# Side-chain swaps in a nanobody against a DUF2017 protein

A tyrosine on a helix of the DUF2017 domain-containing protein from Micrococcales marked the target site, meeting both CDR2 and CDR3 of the starting nanobody. All structures and outcomes were obtained by computation, with no experimental measurement.

Target sequence: MARPFRAGRRGITGHLEQPERELLIKLFGDVVTTLEPRQDPDQDPLAAMLGITEDAEAPEDPALARLLPQAAADEGEAAEFRRFTERGIREEKIGRLRMAAMDCEAPKLQLDDEHARAFAAALNDVRLVLAARLGIRDEQDAERVAGYTDWNQATDVESYMSLVYQFVSWLQDSLMEAMLQRL

Starting nanobody: QVQLQESGGGLVQAGGSLRLSCAVSGSKFIIGNAGWYRQAPGKQREFVASINFFGSTNYRDSVKGRFTISRDNAKNTVYLQMNSLKPEDTAVYYCNAEPILSPVRLESADYWGQGTQVTVSS

Co-folded model of the target and the binder:
């Protein structure tokens, strides 16, 4: 059973069981895959965006819009400049997600301030993707998600995602609390 | 035993379309990450397309723009829509899927289907 993150003299400590570590490592990796740039230098941005809205497969992912909000506001020649800046933001998020995944390789986590911030950002990125998939927009949606309580009864994607969302949110809350205690 | 079942293969003329489906036999697990692979006679199995739990996709370069991988989470099913088929697409197509991981128990390795034949005539 995961334990809350705790503030200490040399940083923040945490504890995760092996199934919890494997889940988090997988989730961080899946967000990395979502963020990795699609390498098609000949693809017209407008054609890609138009193809997304009608078909099952599309270059633009609604979860990606939550991870990279500025990518959804592209207009004119400024769009190309913002895509270049967006690459830098993607690379920074990927670096943090990979750092968080490495921190999960051992059952005891020891996070200095840099690793704690990276871990909190990584947890938040996972939450944003899950919120997009769960359709969480308001308090009523959040109450629906909070109604799932038993991992042994996660029998469909919605119940599973709801439980993962709650687990990741609980971890993030405990980490943020420990980070505040160190201030 | 947990198994994946492919369907939708067959014989089609060049330029035609097919839609492959991959479902979990007996609803034994929820599909996490999934993909399609293919193997022509005398060749090694090669990657075709993948979709992760969050819906992000990747494609082999030779099928980009022609093939679309998708998932229907309500049906716990993964699809491969194959358009503009060419004779070189002729192969047995295999579905591969990982179960969704649980934080309370370890999960086993991924699973493979039996394969479905796709034949594209010239």
């Amino acid at each position: 059973m995961a334990r809350p993150f705790r503030a200490g003299r040399r940083g923040i400590t945490g504890h995760l069981e092996q199934p919890e570590r494997e889940l988090l490592i997988k989730l961080f990796g899946d967000v990395v895959t979502t963020l990795e740039p699609r390498q098609d230098p000949d693809q017209d941005p407008l054609a890609a965006m138009l193809g997304i809205t009608e078909d099952a497969e599309a270059p633009e992912d609604p979860a990606l819009a939550r991870l990279l909000p500025q990518a959804a506001a592209d207009e004119g020649e400024a769009a190309e400049f913002r895509r270049f800046t967006e690459r830098g933001i993607r690379e920074e998020k990927i670096g943090r997600l990979r750092m968080a995944a490495m921190d999960c390789e051992a059952p005891k986590l020891q996070l200095d301030d840099e690793h704690a911030r990276a871990f909190a950002a990584a947890l938040n990125d996972v939450r944003l993707v899950l919120a997009a998939r769960l359709g969480i927009r308001d308090e009523q949606d959040a109450e629906r998600v909070a109604g799932y309580t038993d991992w042994n009864q996660a029998t469909d994607v919605e119940s599973y995602m709801s439980l993962v969302y709650q687990f990741v949110s609980w971890l993030q809350d405990s980490l943020m609390e420990a980070m505040l205690q160190r201030l | 035993q947990v198994q994946l079942q492919e369907s939708g293969g067959g014989l089609v003329q060049a330029g035609g379309s097919l839609r492959l489906s991959c479902a979990v036999s007996g609803s034994k697990f929820i599909i996490g990450n999934a993909g399609w692979y293919r193997q022509a006679p005398g060749k090694q199995r090669e990657f075709v397309a993948s979709i992760n739990f969050f819906g992000s996709t990747n494609y082999r370069d030779s099928v980009k723009g022609r093939f679309t991988i998708s998932r229907d989470n309500a049906k716990n099913t993964v699809y491969l829509q194959m358009n503009s088929l060419k004779p070189e697409d002729t192969a047995v197509y295999y579905c591969n899927a990982e179960p969704i991981l649980s934080p309370v128990r370890l999960e086993s390795a991924d699973y493979w289907g039996q394969g479905t034949q796709v034949t594209v005539s010239s």

Numbering is sequential along each chain and follows no antibody scheme. The tyrosine, target Y160, contacted binder F53, I100 and the L101 backbone. Each step modified the best design so far, called the reference, and its swaps were carried forward only if they improved on it.

## Step 1: Y59L and I100P

Predicted binding was improved by Y59L and I100P, giving a new reference. CDR2 position 59 had no steady contact before or after, and the CDR3 proline lay against target Y160 as isoleucine had. Binder N33 moved its hydrogen bond from target D30 to K26, which lost its salt bridge with binder E98. Proline may have stiffened the loop, although neither swap was isolated.

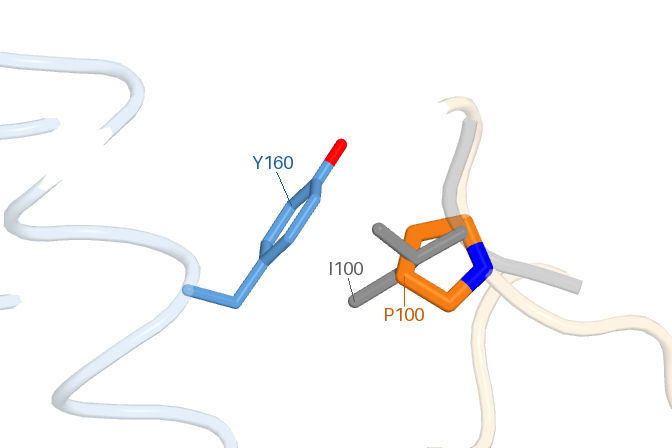
I100P beside target Y160, with the old side chain gray, the new one orange and target residues blue. Each close-up shows one of several predicted models, with close polar atoms joined by dashes; the description keeps to bonds found in a majority of the models.

## Step 2: L101F, P103Y and L106I

With L101F, P103Y and L106I, predicted affinity fell sharply. The original CDR3 residues had lined the target helix from Q18 to K26, with binder P103 also reaching target W151. The variant could not be placed reliably, perhaps because the aromatic rings crowded this surface.

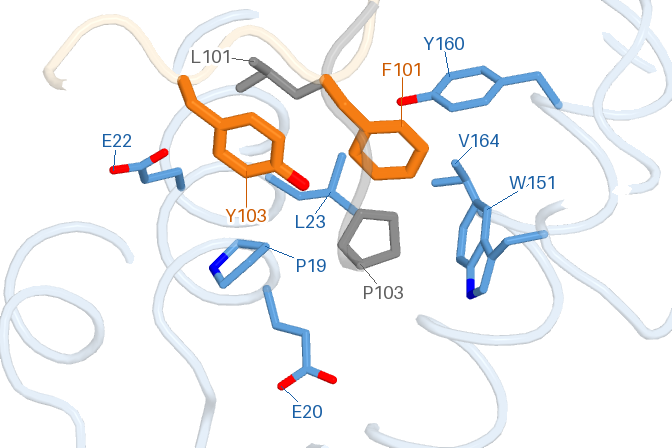
L101F and P103Y near target E22, L23, W151 and Y160.

## Step 3: P103E and L106D

P103E and L106D were predicted to be strongly deleterious. Nonpolar CDR3 residues that had rested on target P19, L23 and W151 became acidic, and no dependable pose emerged. Repulsion from nearby target E20 and E22 was a plausible cause.

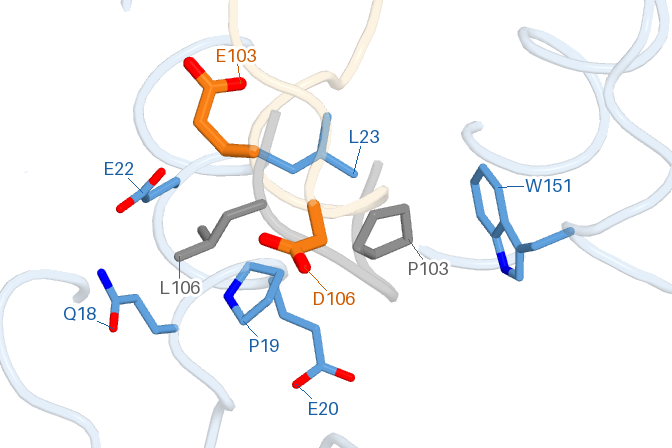
P103E and L106D, overlaid on the reference pose, near target P19, E20, E22 and W151.

## Step 4: P100I and V104D

The variant carrying P100I and V104D came out behind in the prediction. These CDR3 positions still touched target Y160 and W151, respectively, while target K26 returned from binder N33 to E98. Either the loss of proline's rigidity or the cost of holding a carboxylate against tryptophan could have been responsible.

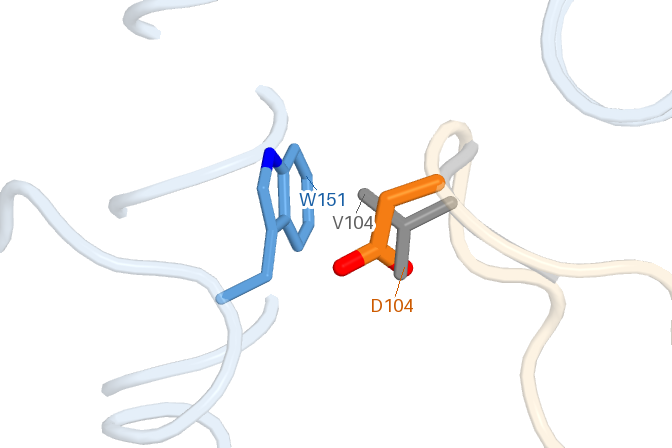
V104D beside target W151.

## Step 5: P100E, L101R and S102L

Predicted affinity rose with P100E, L101R and S102L, and this CDR3 variant became the reference. Binder E100 stayed against target Y160 and added a salt bridge to K26, despite the like charge of D30 nearby. Arginine lost leucine's packing with target E22 but kept L23, K26 and the backbone hydrogen bond to Y160. Whereas serine had only grazed target P19, binder L102 lay against target W151 and Y160. Charge pairing and added nonpolar burial may both have helped.

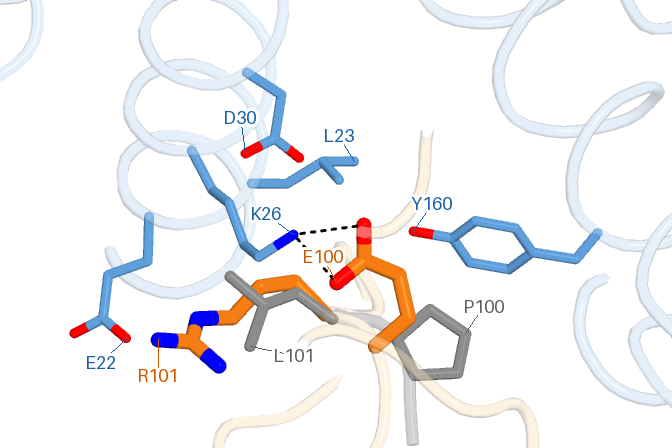
L101R and P100E among target E22, L23, K26, D30 and Y160.

## Step 6: R101M and L106Y

R101M and L106Y greatly reduced predicted binding. Methionine preserved the backbone bond to target Y160 but traded L23 and K26 for E22, while tyrosine kept target P19 and E22 and lost Q18. CDR3 thus appeared to fit the helix less closely.

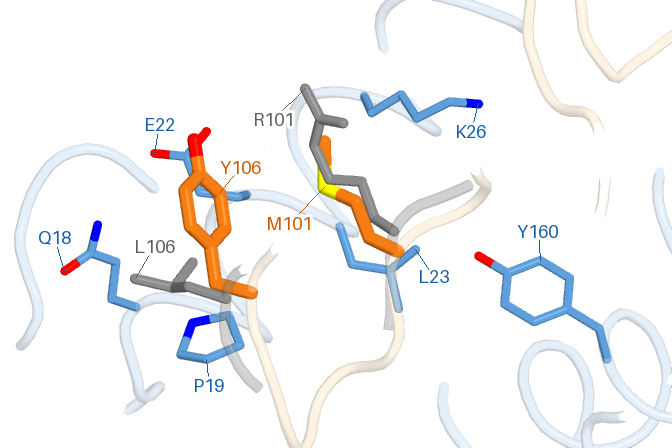
R101M and L106Y along target Q18, P19, E22, L23 and K26.

## Step 7: N33S, F54K and R101L

Together, N33S, F54K and R101L came out far behind in the prediction. In CDR1, N33 had hydrogen-bonded to target K26, and in CDR2, F54 had occupied a pocket lined by target L27, V31, V129 and L130. The new pose was uncertain, but burying lysine in that hydrophobic pocket, near target R133, was probably costly.

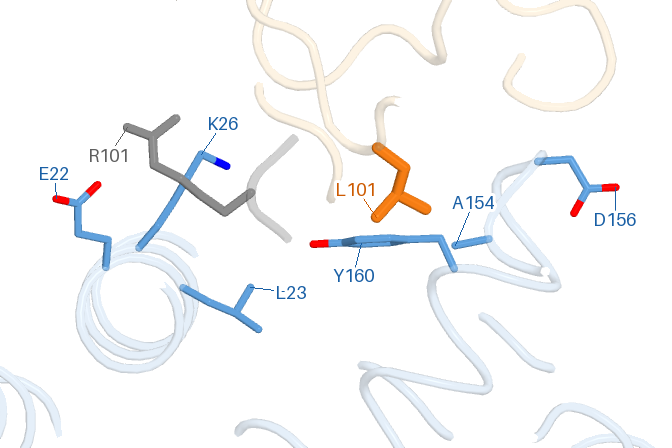
R101L, superimposed on the reference pose, near target L23, K26 and Y160.

## Step 8: N52Y and L106N

Predicted affinity dropped steeply after N52Y and L106N. At CDR2 position 52, the bulkier tyrosine met target T33 instead of D30. In CDR3, asparagine only brushed target P19 and E22, where leucine had covered both along with Q18, suggesting a loss of useful nonpolar packing.

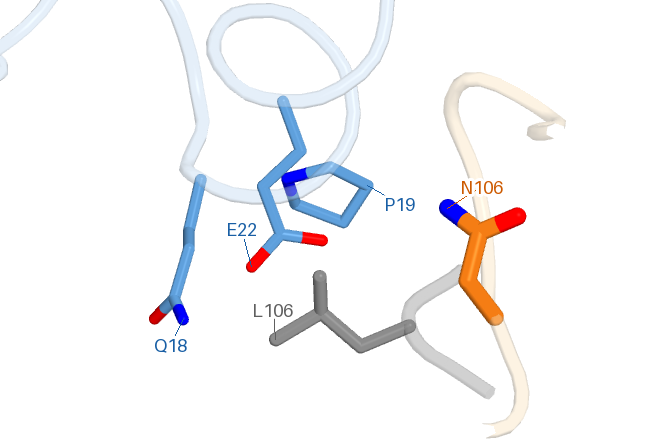
L106N beside target Q18, P19 and E22.

## Step 9: R101L and L102T

The swaps R101L and L102T were predicted to be highly deleterious. Leucine at CDR3 position 101 kept arginine's contacts and regained target E22, although binder L106 lost that partner. Threonine reached target W151 but not Y160, so poorer coverage of the aromatic pair may have contributed.

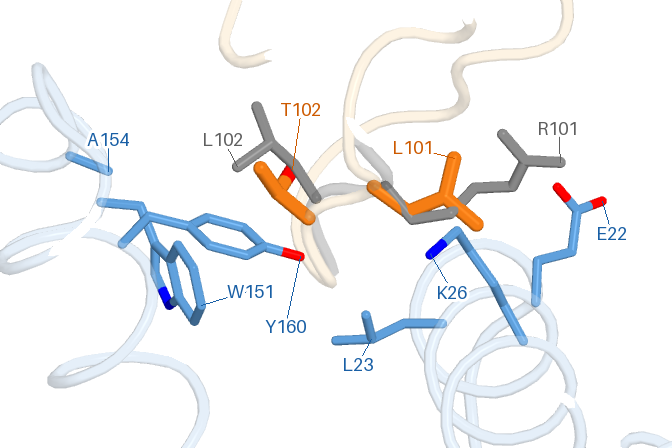
R101L and L102T near target L23, K26, W151 and Y160.

## Step 10: K28N, I30Y and P103F

Predicted binding was much reduced by K28N, I30Y and P103F. The original CDR1 residues had touched target T155, D156 and Y160, and the CDR3 proline had nestled against target E20, L23 and W151. Without a trustworthy pose, crowding by the new rings remained a conjecture.

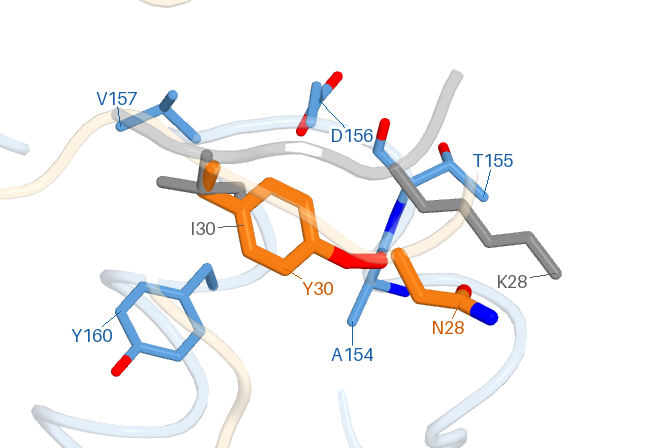
I30Y and K28N near target T155, D156 and Y160.

## Step 11: I30F, F54L and E100L

Combining I30F, F54L and E100L caused a large fall in predicted affinity. The swaps enlarged the CDR1 residue beside target D156, removed the CDR2 ring from the hydrophobic pocket and eliminated the CDR3 charge paired with target K26. Any of these could have mattered, and the new contacts were unresolved.

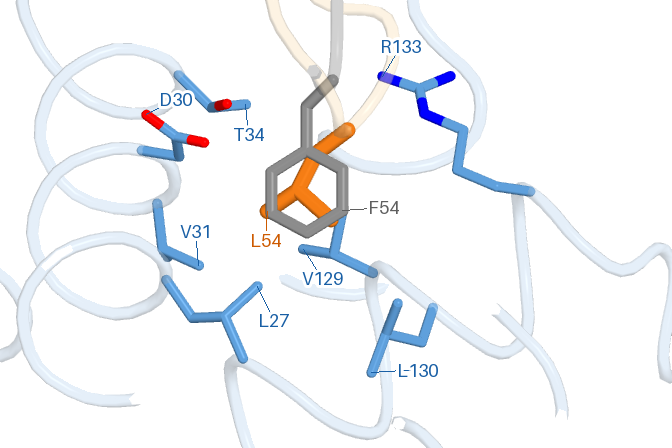
F54L among target L27, V31, V129, L130 and R133.

## Step 12: F53L, L102Y and V104I

Predicted binding was essentially unchanged by F53L, L102Y and V104I, so the reference was retained. The pose shifted, and leucine in CDR2 only skimmed target V157, Y160 and M161, where phenylalanine had packed. In CDR3, Y102 kept target W151 and exchanged Y160 for P19, E20 and L23, while binder I104 had no steady partner. Binder R105 gained a salt bridge to target E22. Gains and losses apparently balanced.

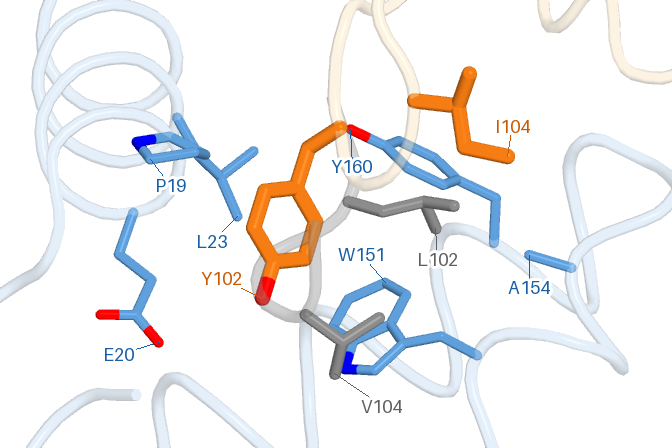
L102Y and V104I near target P19, E20, L23 and W151.

## Step 13: T57F, E100L and L102I

T57F, E100L and L102I left the design far behind in the prediction. CDR2 position 57 gained contact with target R38, and both CDR3 positions kept their aromatic partners. However, target K26 lost its bonds to binder E100 and N33, and a renewed salt bridge with binder E98 may have been a poor substitute.

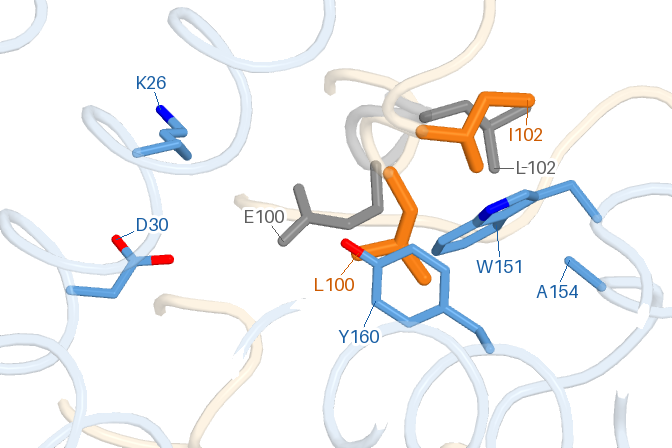
L102I and E100L near target K26, D30, W151 and Y160.

## Step 14: I30F, F54Y and R101K

For I30F, F54Y and R101K, predicted affinity fell markedly. Binder I30 had packed against target D156 and Y160, and binder R101 against target L23 and K26, but their replacements could not be located with confidence. The hydroxyl added at position 54 may have lacked room or a partner in the hydrophobic pocket.

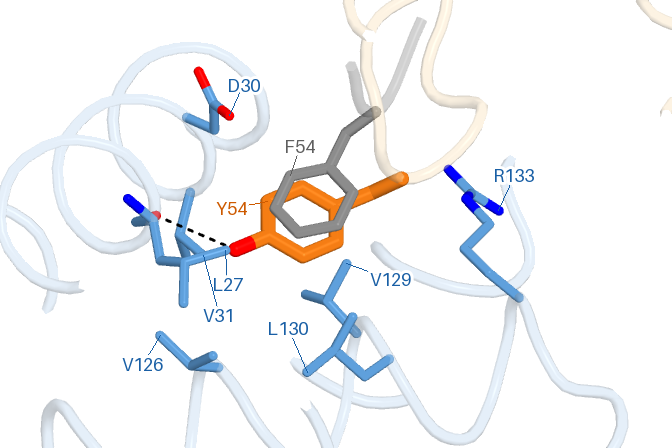
F54Y among target L27, V31, V126, V129 and L130.

## Step 15: F53Y and F54Y

The pair F53Y and F54Y was predicted to be severely deleterious. Both CDR2 rings had faced largely nonpolar surfaces, including target V157 and M161 for the first and L27 and L130 for the second. Adding only hydroxyls left no reliable pose, suggesting that at least one surface tolerated extra polarity or length poorly.

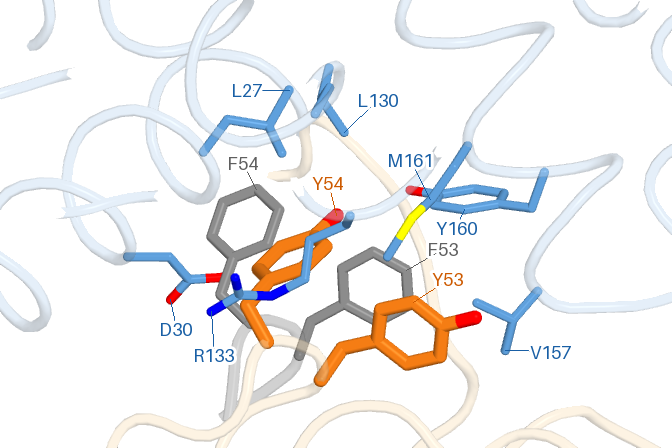
F54Y and F53Y, laid onto the reference pose, near target L27, L130, Y160 and M161.

## Step 16: E100D, R105H and L106I

Predicted binding was sharply reduced with E100D, R105H and L106I. In CDR3, R105 had scarcely met target P19, whereas binder E100 and L106 had engaged target K26 and the Q18 end of its helix, respectively. Aspartate's shorter reach or isoleucine's branching may have disturbed these contacts, but the pose was too uncertain to tell.

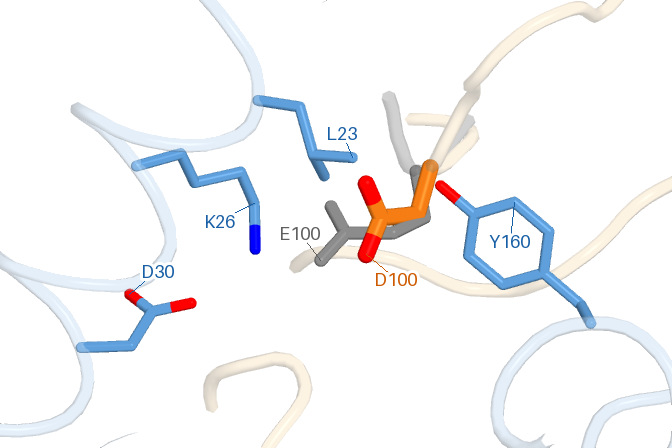
E100D near target L23, K26, D30 and Y160.

## Step 17: I30G and S56N

After I30G and S56N, predicted affinity fell far below that of the reference. Glycine removed the CDR1 side chain resting on target D156 and Y160, and asparagine replaced the CDR2 serine that touched target T33 and hydrogen-bonded to T34. No credible pose emerged to distinguish lost packing from a disrupted bond.

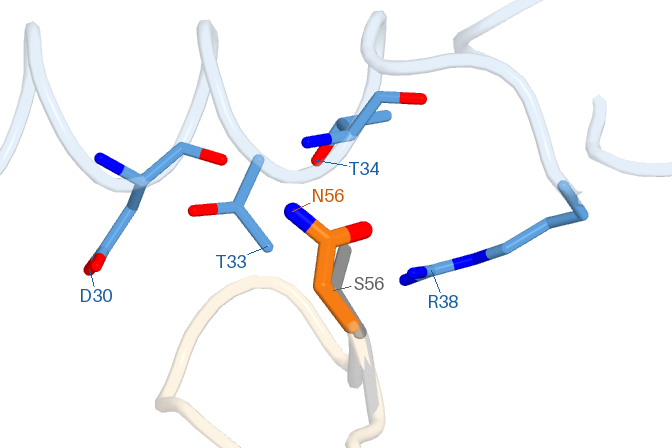
S56N, overlaid on the reference pose, near target D30, T33, T34 and R38.

## The resulting design and the target's preferences

The best design came from step 5. It carried Y59L, I100E, L101R and S102L relative to the start, with greatly improved predicted binding and a confidently modelled interface.

Final nanobody: QVQLQESGGGLVQAGGSLRLSCAVSGSKFIIGNAGWYRQAPGKQREFVASINFFGSTNLRDSVKGRFTISRDNAKNTVYLQMNSLKPEDTAVYYCNAEPERLPVRLESADYWGQGTQVTVSS

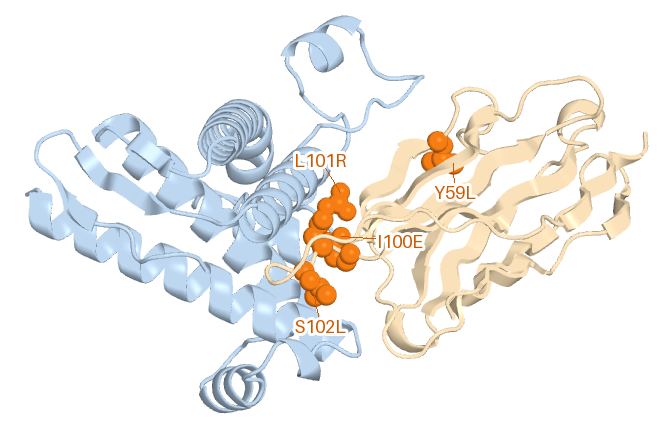
The final complex, with the target pale blue, the binder pale orange and side chains differing from the start as orange spheres.

Because swaps were always combined, preferences at single positions remained inferences. In CDR2, the predictions favored phenylalanine at 54 for the target's hydrophobic pocket, a nonpolar residue at 53, and small polar residues at 52 and 56. In CDR1, they favored keeping I30 against target D156 and Y160.

In CDR3, they favored glutamate at 100 to pair with target K26, arginine at 101 along target L23 and K26, and leucine at 102 across target W151 and Y160. Nonpolar P103, V104 and L106 completed this loop's contacts. The predictions argued against hydroxyls on the paired CDR2 rings, charge in the pocket, aromatic or acidic residues at binder position 103, and polar replacements at 104 and 106.